Mutating a minibinder against VraR

The target is the response regulator protein VraR from Amycolatopsis, possibly just one domain of it.

Target sequence: MELVFAGIGDIDLAARAGSVAAAVREVELTHPDLVLLDRRLPDGDGIEVIARLRDLAAAPKVLLLTAEVTAGVATRVVEAGGSGVVAKTAGLDQLADAIRRAAAGEMVFDAVLLGEVIDRLSGRGTPAELTAREREILRLFADGATVEEITRRLHLARNTVRNHAQRALAKLGAHSRLEAVAIARRRGLLD

Starting binder: DDDDDDDDRRRRRRRYTFLLRNPDGLRIYIILDVDDGDEEEALEFAREILEVLNEWSRRRRRQ

A model of the two together, with the target as the first chain:
Amino acid sequence: MELVFAGIGDIDLAARAGSVAAAVREVELTHPDLVLLDRRLPDGDGIEVIARLRDLAAAPKVLLLTAEVTAGVATRVVEAGGSGVVAKTAGLDQLADAIRRAAAGEMVFDAVLLGEVIDRLSGRGTPAELTAREREILRLFADGATVEEITRRLHLARNTVRNHAQRALAKLGAHSRLEAVAIARRRGLLD
Amino acid sequence: DDDDDDDDRRRRRRRYTFLLRNPDGLRIYIILDVDDGDEEEALEFAREILEVLNEWSRRRRRQ
């Protein structure tokens, strides 16, 4: 069912879409400059919609609106081709500023969050991704090195090697070094 | 009809509300998760955003 509201000054109200697919079709037909997109949608995650909008011939800029702004969410938005993330709790002036900047081609993220996103995309220091040190230690385990050999090669204390290994296991969801190596090989993390 | 209503309820119970605005030539679509009966809240949110964007445009024209 389509619902059309009367215009209010500069607002032209589009029909209410009953699904993500209907909304994407409406965007494709009207070629907006920017889509302000709620992360939580009844039939899916709004972040997944960003990639569909990016694939349109006249792709709009997309600004994600979410209750909680995290580095994980922001990273997914960047990977999907979105222009930024704004908290639903942001003031209206902040939101309007984000809209204008995103429409102008700027990436709209909190400065601290942007640093964390860059770190995640580069593989540095994100809790969900292996650090360079963790990857190196897993590679040495895969080659059959003992903890003692690793401490000597990397000039690390024994407890430091164990801590890196344990963090790597946790990040991979592994319960043993063998399992962690297998998971890392499957994901191409040891190349 | 009742069967049509059941199909709509099974597929989608919540509705997305989006609005097209053209302040200073900028066209914006808003896609929100809105429960049935909350459409007025979605409209008021869009009005508030538009009001801020229009006020900003007025300040730029004076400068």
């Amino acid at each position: 069912m389509e619902l059309v509201f009367a215009g209010i000054g500069d607002i032209d109200l589009a029909a209410r879409a009953g699904s993500v697919a209907a909304a994407v079709r409406e965007v494709e037909l009207t070629h907006p400059d920017l889509v302000l997109l709620d992360r939580r949608l009844p039939d899916g995650d709004g972040i997944e919609v960003i990639a569909r909008l990016r694939d349109l011939a006249a792709a709009p800029k997309v600004l994600l609106l979410t209750a909680e702004v995290t580095a994980g969410v922001a990273t997914r938005v960047v990977e999907a081709g979105g222009s930024g993330v704004v908290a639903k709790t942001a003031g209206l002036d902040q939101l309007a500023d984000a809209i204008r900047r995103a429409a102008a081609g700027e990436m709209v993220f909190d400065a601290v969050l942007l640093g964390e996103v860059i770190d995640r995309l580069s593989g540095r220091g994100t809790p969900a991704e292996l650090t360079a040190r963790e990857r190196e230690i897993l590679r040495l385990f895969a080659d059959g090195a003992t903890v003692e050999e690793i401490t000597r090669r990397l000039h690390l204390a024994r407890n430091t090697v164990r801590n890196h290994a344990q963090r790597a296991l946790a990040k991979l969801g592994a319960h043993s070094r063998l399992e962690a190596v297998a998971i890392a090989r499957r994901r191409g993390l040891l190349d | 009809d009742d069967d049509d209503d059941d199909d709509d309820r099974r597929r989608r119970r919540r509705r997305y509300t989006f609005l097209l605005r053209n302040p200073d030539g900028l066209r914006i679509y808003i896609i929100l998760d809105v429960d049935d009966g909350d459409e007025e809240e979605a409209l008021e949110f869009a009005r508030e955003i538009l009001e801020v964007l229009n006020e900003w445009s007025r300040r730029r024209r004076r400068q």

All structures and binding outcomes here are computer predictions, not measurements.

The first candidate is Tyr16→Ile/Arg27→Gly/Asn54→His, predicted to bind more weakly than its parent, the starting design. In the parent's strands, Tyr16 hydrogen-bonds to target Asp43 and Arg27 forms a salt bridge with target Asp33, while helix residue Asn54 only grazes target Asp10. The candidate has no reliable pose. Glycine is a poor strand former and may loosen the backbone pairing, but any of the three could be responsible.

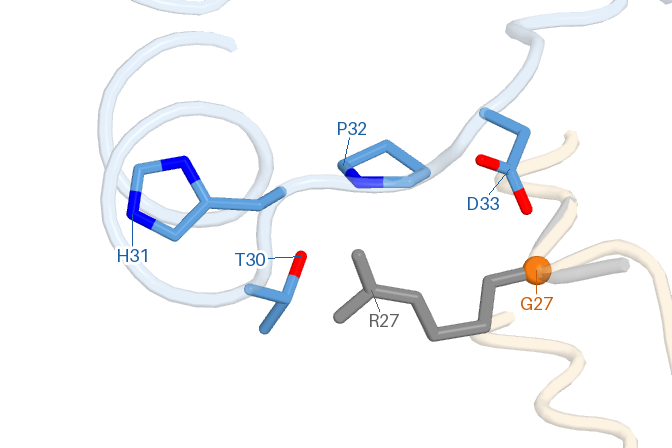
Arg27→Gly near target Thr30, His31, Pro32 and Asp33, with the old side chain in gray, the new in orange and the target in blue. Throughout, dashed lines are the polar contacts of just the one model drawn; the discussion ignores those that don't recur across predictions.

Relative to the parent, Tyr16→His/Arg21→Pro/Leu43→Glu weakens the predicted interaction. No dependable pose emerges. Binder Arg21 lies against target Ile11, and proline, lacking a backbone NH, fits badly in such a strand. Glutamate also puts a charge where the binder's helix brushes target Leu13.

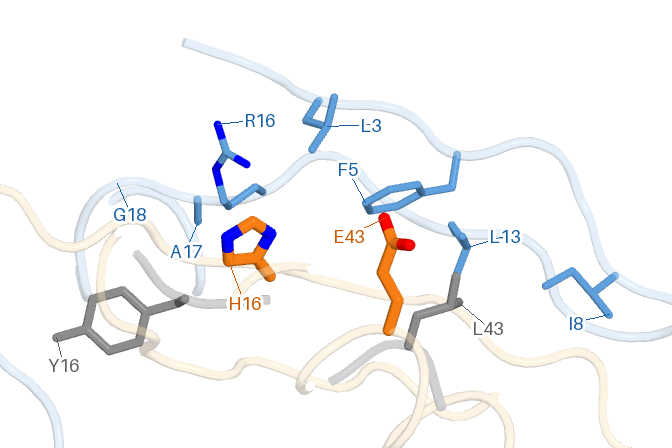
Tyr16→His and Leu43→Glu, laid onto the parent's pose, near target Leu13, Arg16, Ala17 and Gly18.

Swap in Phe18→Asn/Leu50→Ile and the design ends up a weaker binder in the model. Phe18, on the binder's first strand, covers target Ala15, Ala17 and Ala23, and helix residue Leu50 meets target Ile11. The new pose is uncertain, though trading a ring for a small amide looks the more disruptive change.

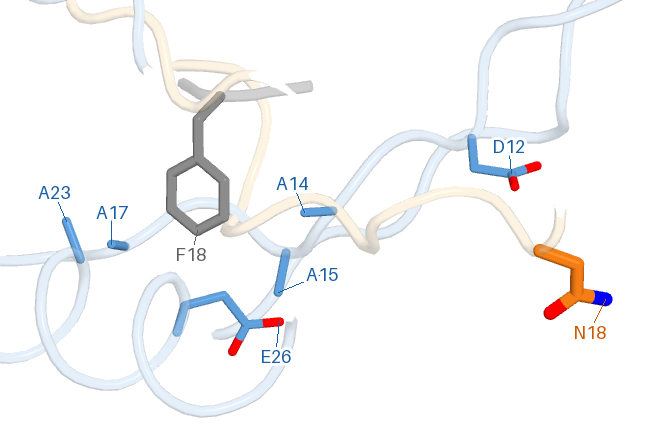
Phe18→Asn, laid onto the parent's pose, near target Ala15, Ala17 and Ala23.

Where Ile31→Asn is made, predicted affinity slips. Ile31, on the binder's second strand, pairs its backbone with target Leu36 and Asp38 and rests its side chain on target Val35 and Leu37. With asparagine the model finds no convincing pose, suggesting this greasy spot needs a hydrophobic strand former.

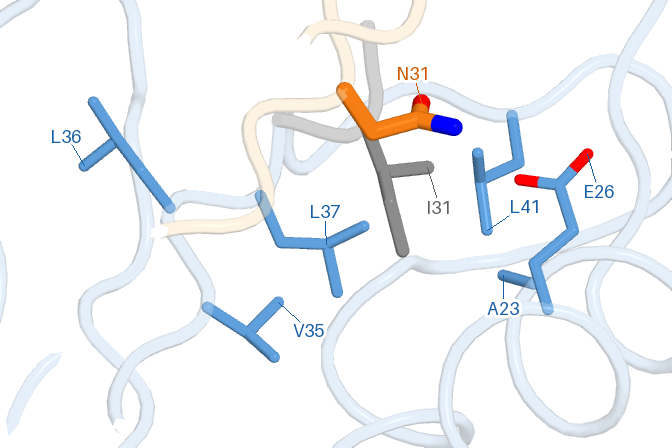
Ile31→Asn among target Val35, Leu36, Leu37 and Leu41.

What Arg15→Gln/Tyr16→Arg/Arg21→Lys does to predicted binding is improve it, and this becomes the parent. Binder Arg15 sat close to target Arg16, like charge against like. Gln15 removes that repulsion, hydrogen-bonds to the backbone of target Ser19 and takes over packing on target Gly18, Ser19 and Pro42 from the old tyrosine. The binder's new Arg16 makes no lasting contact, and Lys21 pairs its backbone with target Asp10. The three share the credit.

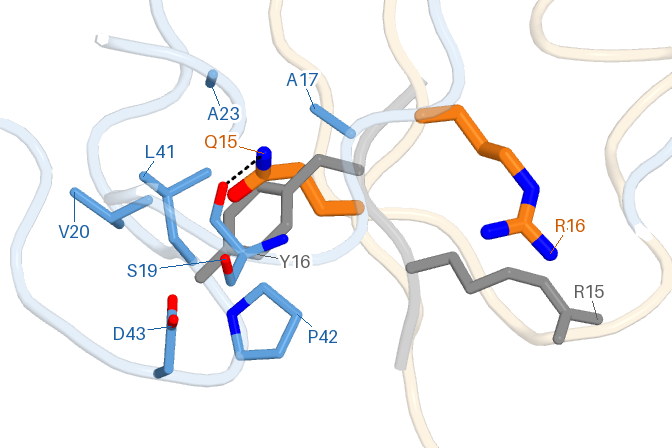
Arg15→Gln and Tyr16→Arg near target Ala17, Ser19, Pro42 and Asp43.

Next is Phe18→Asp/Leu43→Ala, predicted to bind far more weakly than the parent. In this parent, Phe18 rests on target Leu13 and Leu43 skims target Ile11. The candidate has no trustworthy pose, plausibly because both mutations strip hydrophobic surface and one adds a charge.

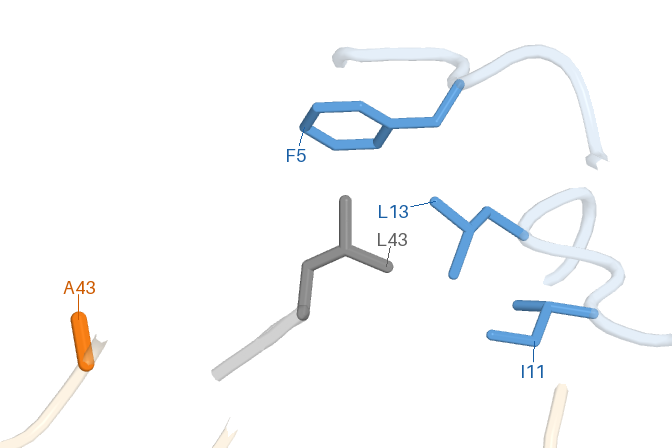
Leu43→Ala, laid onto the parent's pose, near target Phe5, Ile11 and Leu13.

Compared with the parent, Phe18→Tyr/Trp56→Met leaves the modelled interaction about as strong, so the parent stays. Tyr18 keeps a ring on target Leu13. In the binder's helix, Met56 lies against target Arg100 as tryptophan did and also reaches target Ala96. Binder Tyr29 loses its hydrogen bond to target Glu26, with no evident net cost.

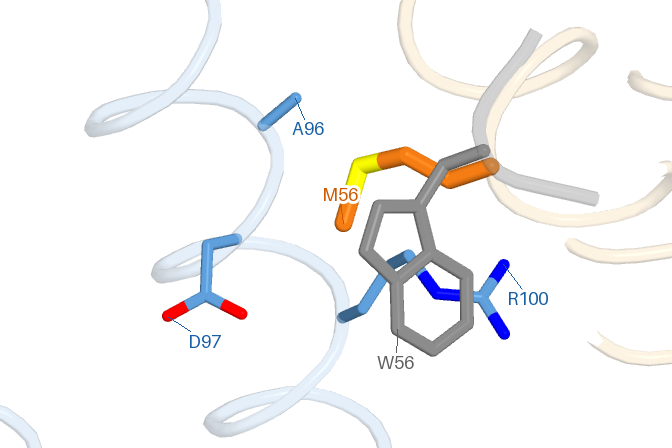
Trp56→Met beside target Ala96, Asp97 and Arg100.

Swap in Gly25→Asn/Arg27→His/Leu53→Trp and the predicted result is a much weaker binder. In the parent, Gly25 is just within reach of target Asp33, Arg27 hydrogen-bonds to the backbone of target Thr30, and Leu53 nestles against target Ala96 and Ile99. Tryptophan may be too bulky there, but without a reliable pose that is a guess.

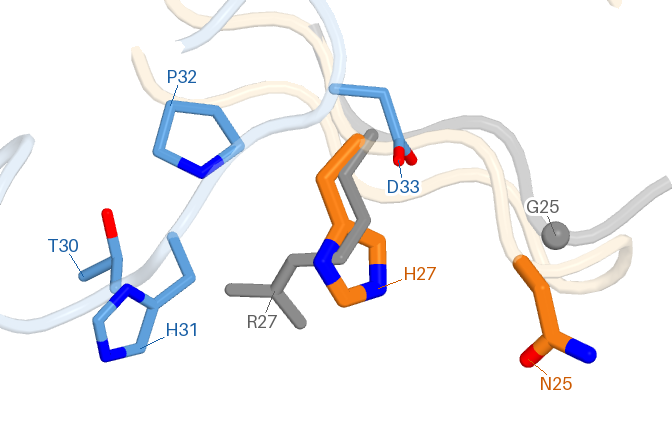
Arg27→His and Gly25→Asn near target Thr30, His31, Pro32 and Asp33.

With Ile30→Leu/Leu32→Lys, both on the second strand, computed affinity drops. Binder position 30 still contacts target Leu36. Leu32 lightly touched target Asp38, Leu41 and Leu65, whereas Lys32 forms a salt bridge with that aspartate. The bridge may not repay the cost of putting a charge among leucines, and binder Leu20 also loses its hold on target Ile11.

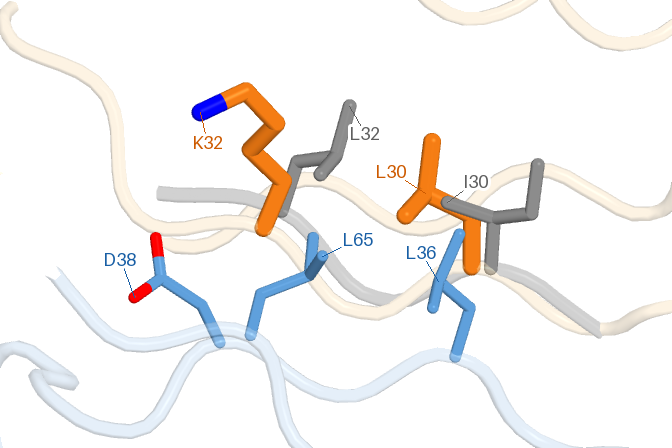
Leu32→Lys and Ile30→Leu near target Leu36, Asp38 and Leu65.

What Phe18→Leu does to predicted binding is reduce it sharply. The parent's ring lies on target Leu13, while the leucine version yields no credible pose. As this mutation comes alone, it suggests hydrophobicity is not enough here.

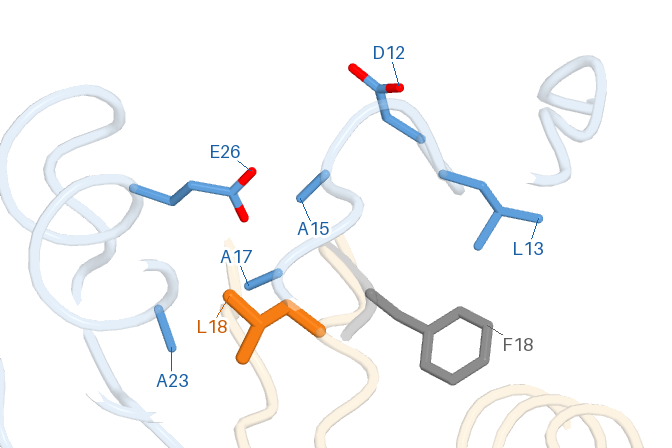
Phe18→Leu, laid onto the parent's pose, near target Asp12, Leu13 and Ala15.

The Arg13→Tyr/Lys21→Arg candidate is predicted to bind more weakly than the parent. Binder position 13 goes from brushing target Pro42 to no stable contact. Arg21 keeps the backbone pairing with target Asp10 and adds a salt bridge to target Asp12, but binder Tyr29 loses its hydrogen bond to target Glu26. Again, a new salt bridge does not guarantee a better design.

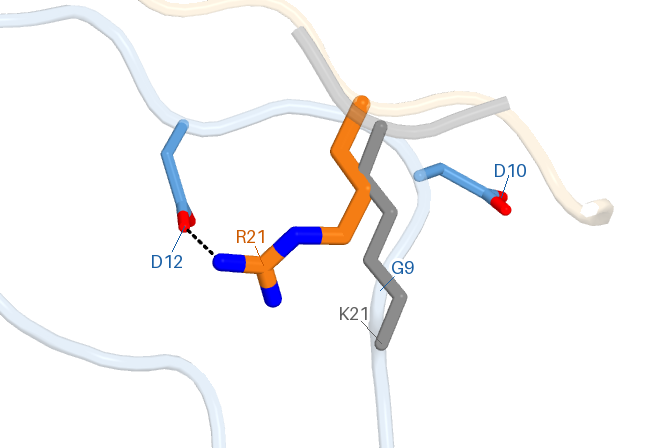
Lys21→Arg near target Gly9, Asp10 and Asp12.

Relative to the parent, Phe18→Ile makes the computed interaction far weaker. Isoleucine hardly reaches target Leu13, and binder Arg47 comes off target Ile11. With leucine also losing and tyrosine tolerated, the likely requirement is an aromatic ring.

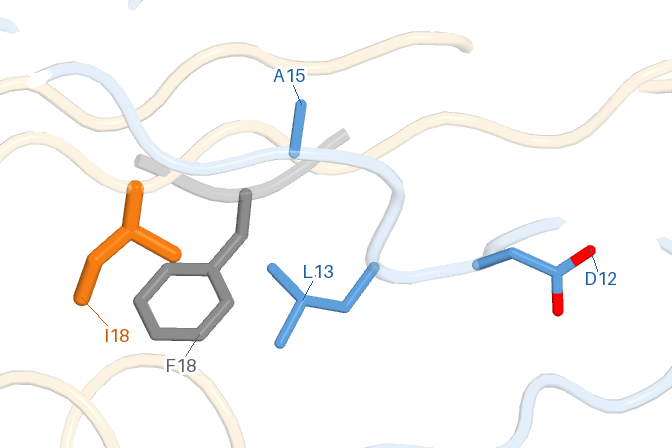
Phe18→Ile near target Asp12, Leu13 and Ala15.

Put in Leu20→Phe/Leu43→Glu/Ile49→Leu and the model gives a weaker binder. In the helix, Leu49 extends its packing from target Leu95 to Ala96 and Ile99. However, strand residue Phe20 gives up leucine's contact with target Ile11, and Glu43 brings a charge near target Leu3, Phe5 and Leu13. Those changes may outweigh the extra packing.

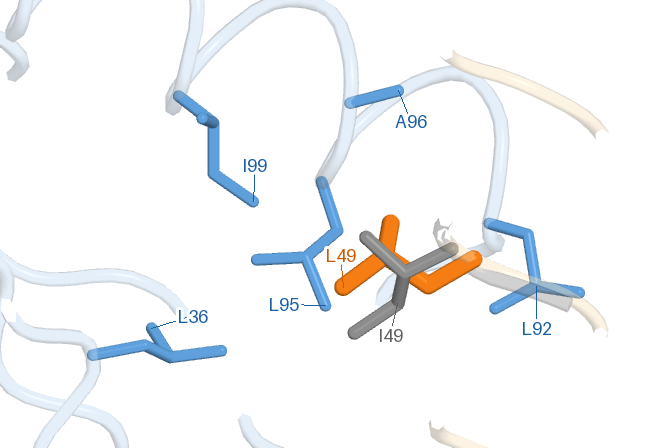
Ile49→Leu near target Leu92, Leu95, Ala96 and Ile99.

Where Asp33→Glu is made in the binder's second strand, predicted affinity climbs, and the mutation is carried forward. Both residues make a backbone hydrogen bond to target Asp38 and lie against target Arg40, Leu41 and Pro42. Binder Thr17 gains a hydrogen bond to the backbone of target Ala14. The longer side chain may place its charge better for the target's arginine, though the local contacts do not show why it helps.

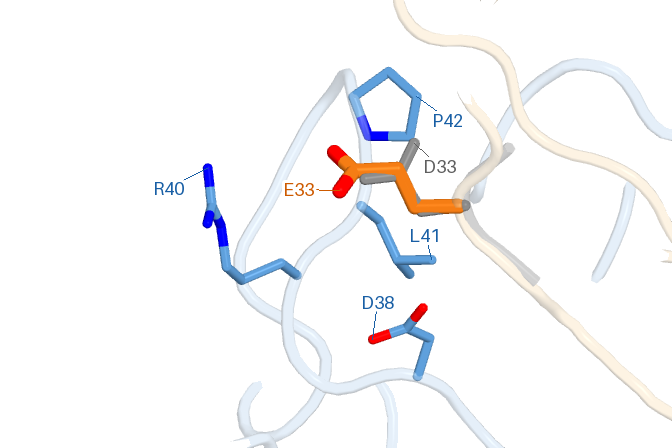
Asp33→Glu near target Asp38, Arg40, Leu41 and Pro42.

What Arg13→Tyr/Leu19→Tyr does to modelled binding is cut it substantially. Tyr13 removes a like-charge pairing with target Arg40, but Tyr19 loses leucine's backbone pairing with target Asp12 and its packing on target Thr30. The pose shifts, and binder Gln15 and Thr17 each lose a hydrogen bond, suggesting the first strand is dislodged.

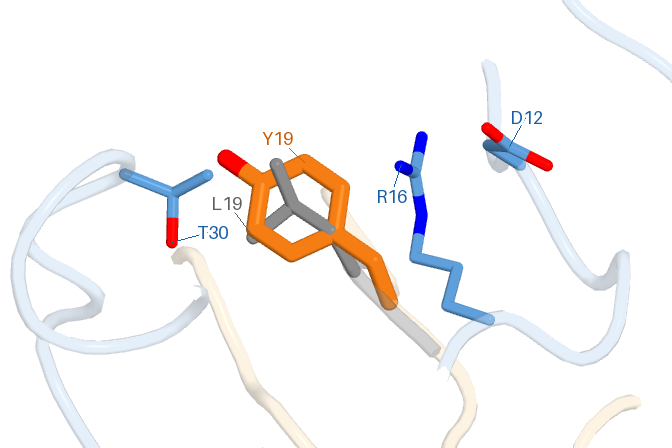
Leu19→Tyr near target Asp12, Arg16 and Thr30.

Arg13→Ile/Lys21→His/Glu40→Lys is predicted to bind much more weakly than the parent. Ile13 settles on target Pro42, His21 retains the backbone pairing with target Asp10, and binder position 40 stays clear of the target. Binder Glu33 leaves target Pro42 and sits near the like-charged target Asp38, which may contribute, but the contacts explain little of so large a loss.

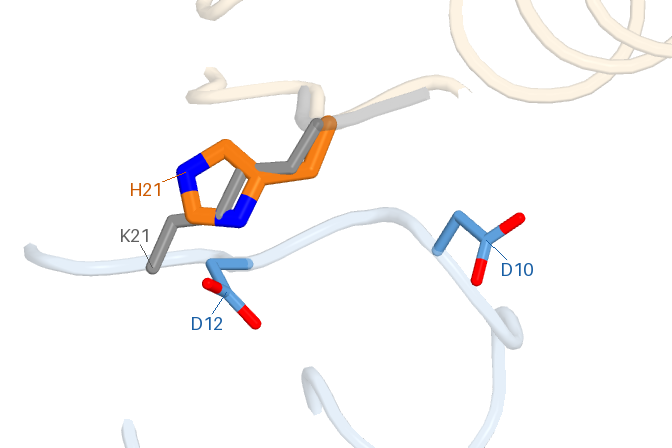
Lys21→His near target Asp10 and Asp12.

Relative to the parent, Asp2→Pro/Pro23→Glu strengthens the predicted interaction, making this the new parent. Both positions are in binder loops, and neither holds a contact with the target before or after. The effect may come through the binder's own conformation, as the interface offers no explanation.

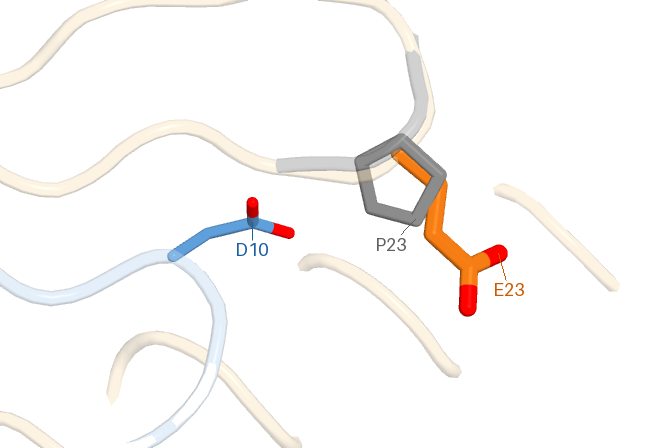
Pro23→Glu, with target Asp10 shown.

Swap in Arg27→Trp/Ala46→Leu/Val52→Asn and the binder ends up far weaker in the prediction. Trp27 keeps the strand pairing but trades arginine's hydrogen bond to target Thr30 for packing. In the helix, position 46 still only grazes target Ile11, and Asn52 hydrogen-bonds to target Asp93 and Arg100 where valine only packed. Meanwhile binder Gln15 and Leu19 lose contacts, so the local gains may come at the first strand's expense.

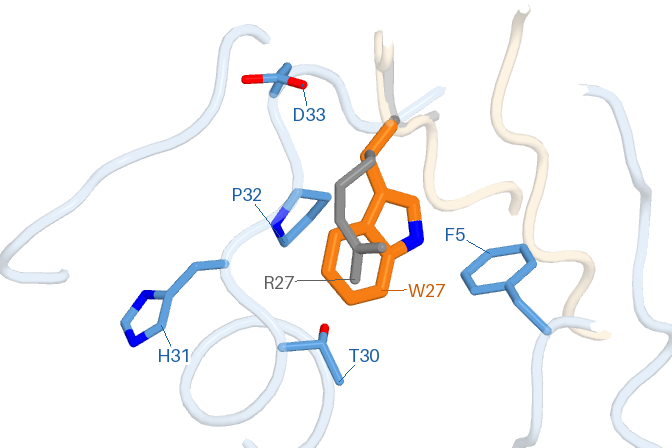
Arg27→Trp near target Thr30, His31, Pro32 and Asp33.

The best design overall carries Asp2→Pro/Arg15→Gln/Tyr16→Arg/Arg21→Lys/Pro23→Glu/Asp33→Glu. It is predicted to bind far better than the start, with a confidently modelled interface.

Final binder: DPDDDDDDRRRRRRQRTFLLKNEDGLRIYIILEVDDGDEEEALEFAREILEVLNEWSRRRRRQ

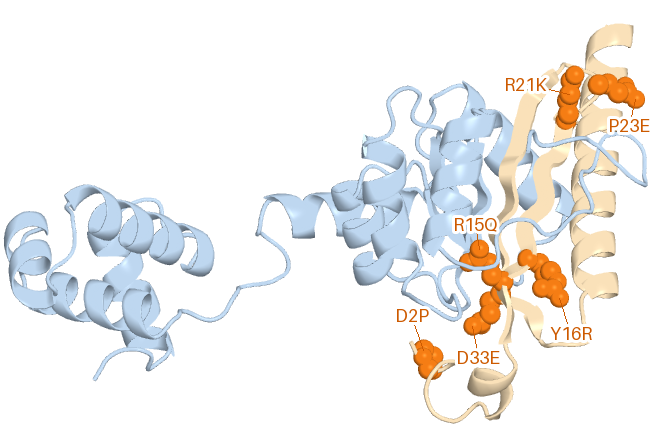
The final complex, with the target pale blue, the binder pale orange and side chains that differ from the start as orange spheres.

For this target, the predictions favor two binder strands paired with its backbone, backed by a helix. Binder positions 27, 29 and 31 run along target Asp33 to Asp38, and Leu19 and Lys21 pair with target Asp12 and Asp10. The helix lays Phe45, Ile49, Val52, Leu53 and Trp56 on the target surface from Leu92 to Arg100, and methionine appears acceptable at 56.

Single mutations give the clearest preferences on the binder: an aromatic ring at 18, although that residue has no notable target contact in the final model; hydrophobic isoleucine over asparagine at 31; and glutamate over aspartate at 33, which ends up salt-bridged to target Arg40. Combined mutations point more tentatively to neutral glutamine at 15, arginine at 27, and leucine at 19, 20, 32 and 43.

The predictions discourage proline or glycine in the paired strands, charges beside the target's hydrophobic patches, and chasing a new salt bridge at the cost of existing packing. Even apparent flaws deserve caution: binder Arg13 sits near target Arg40, yet every candidate that replaces it, always alongside other mutations, is predicted to bind more weakly.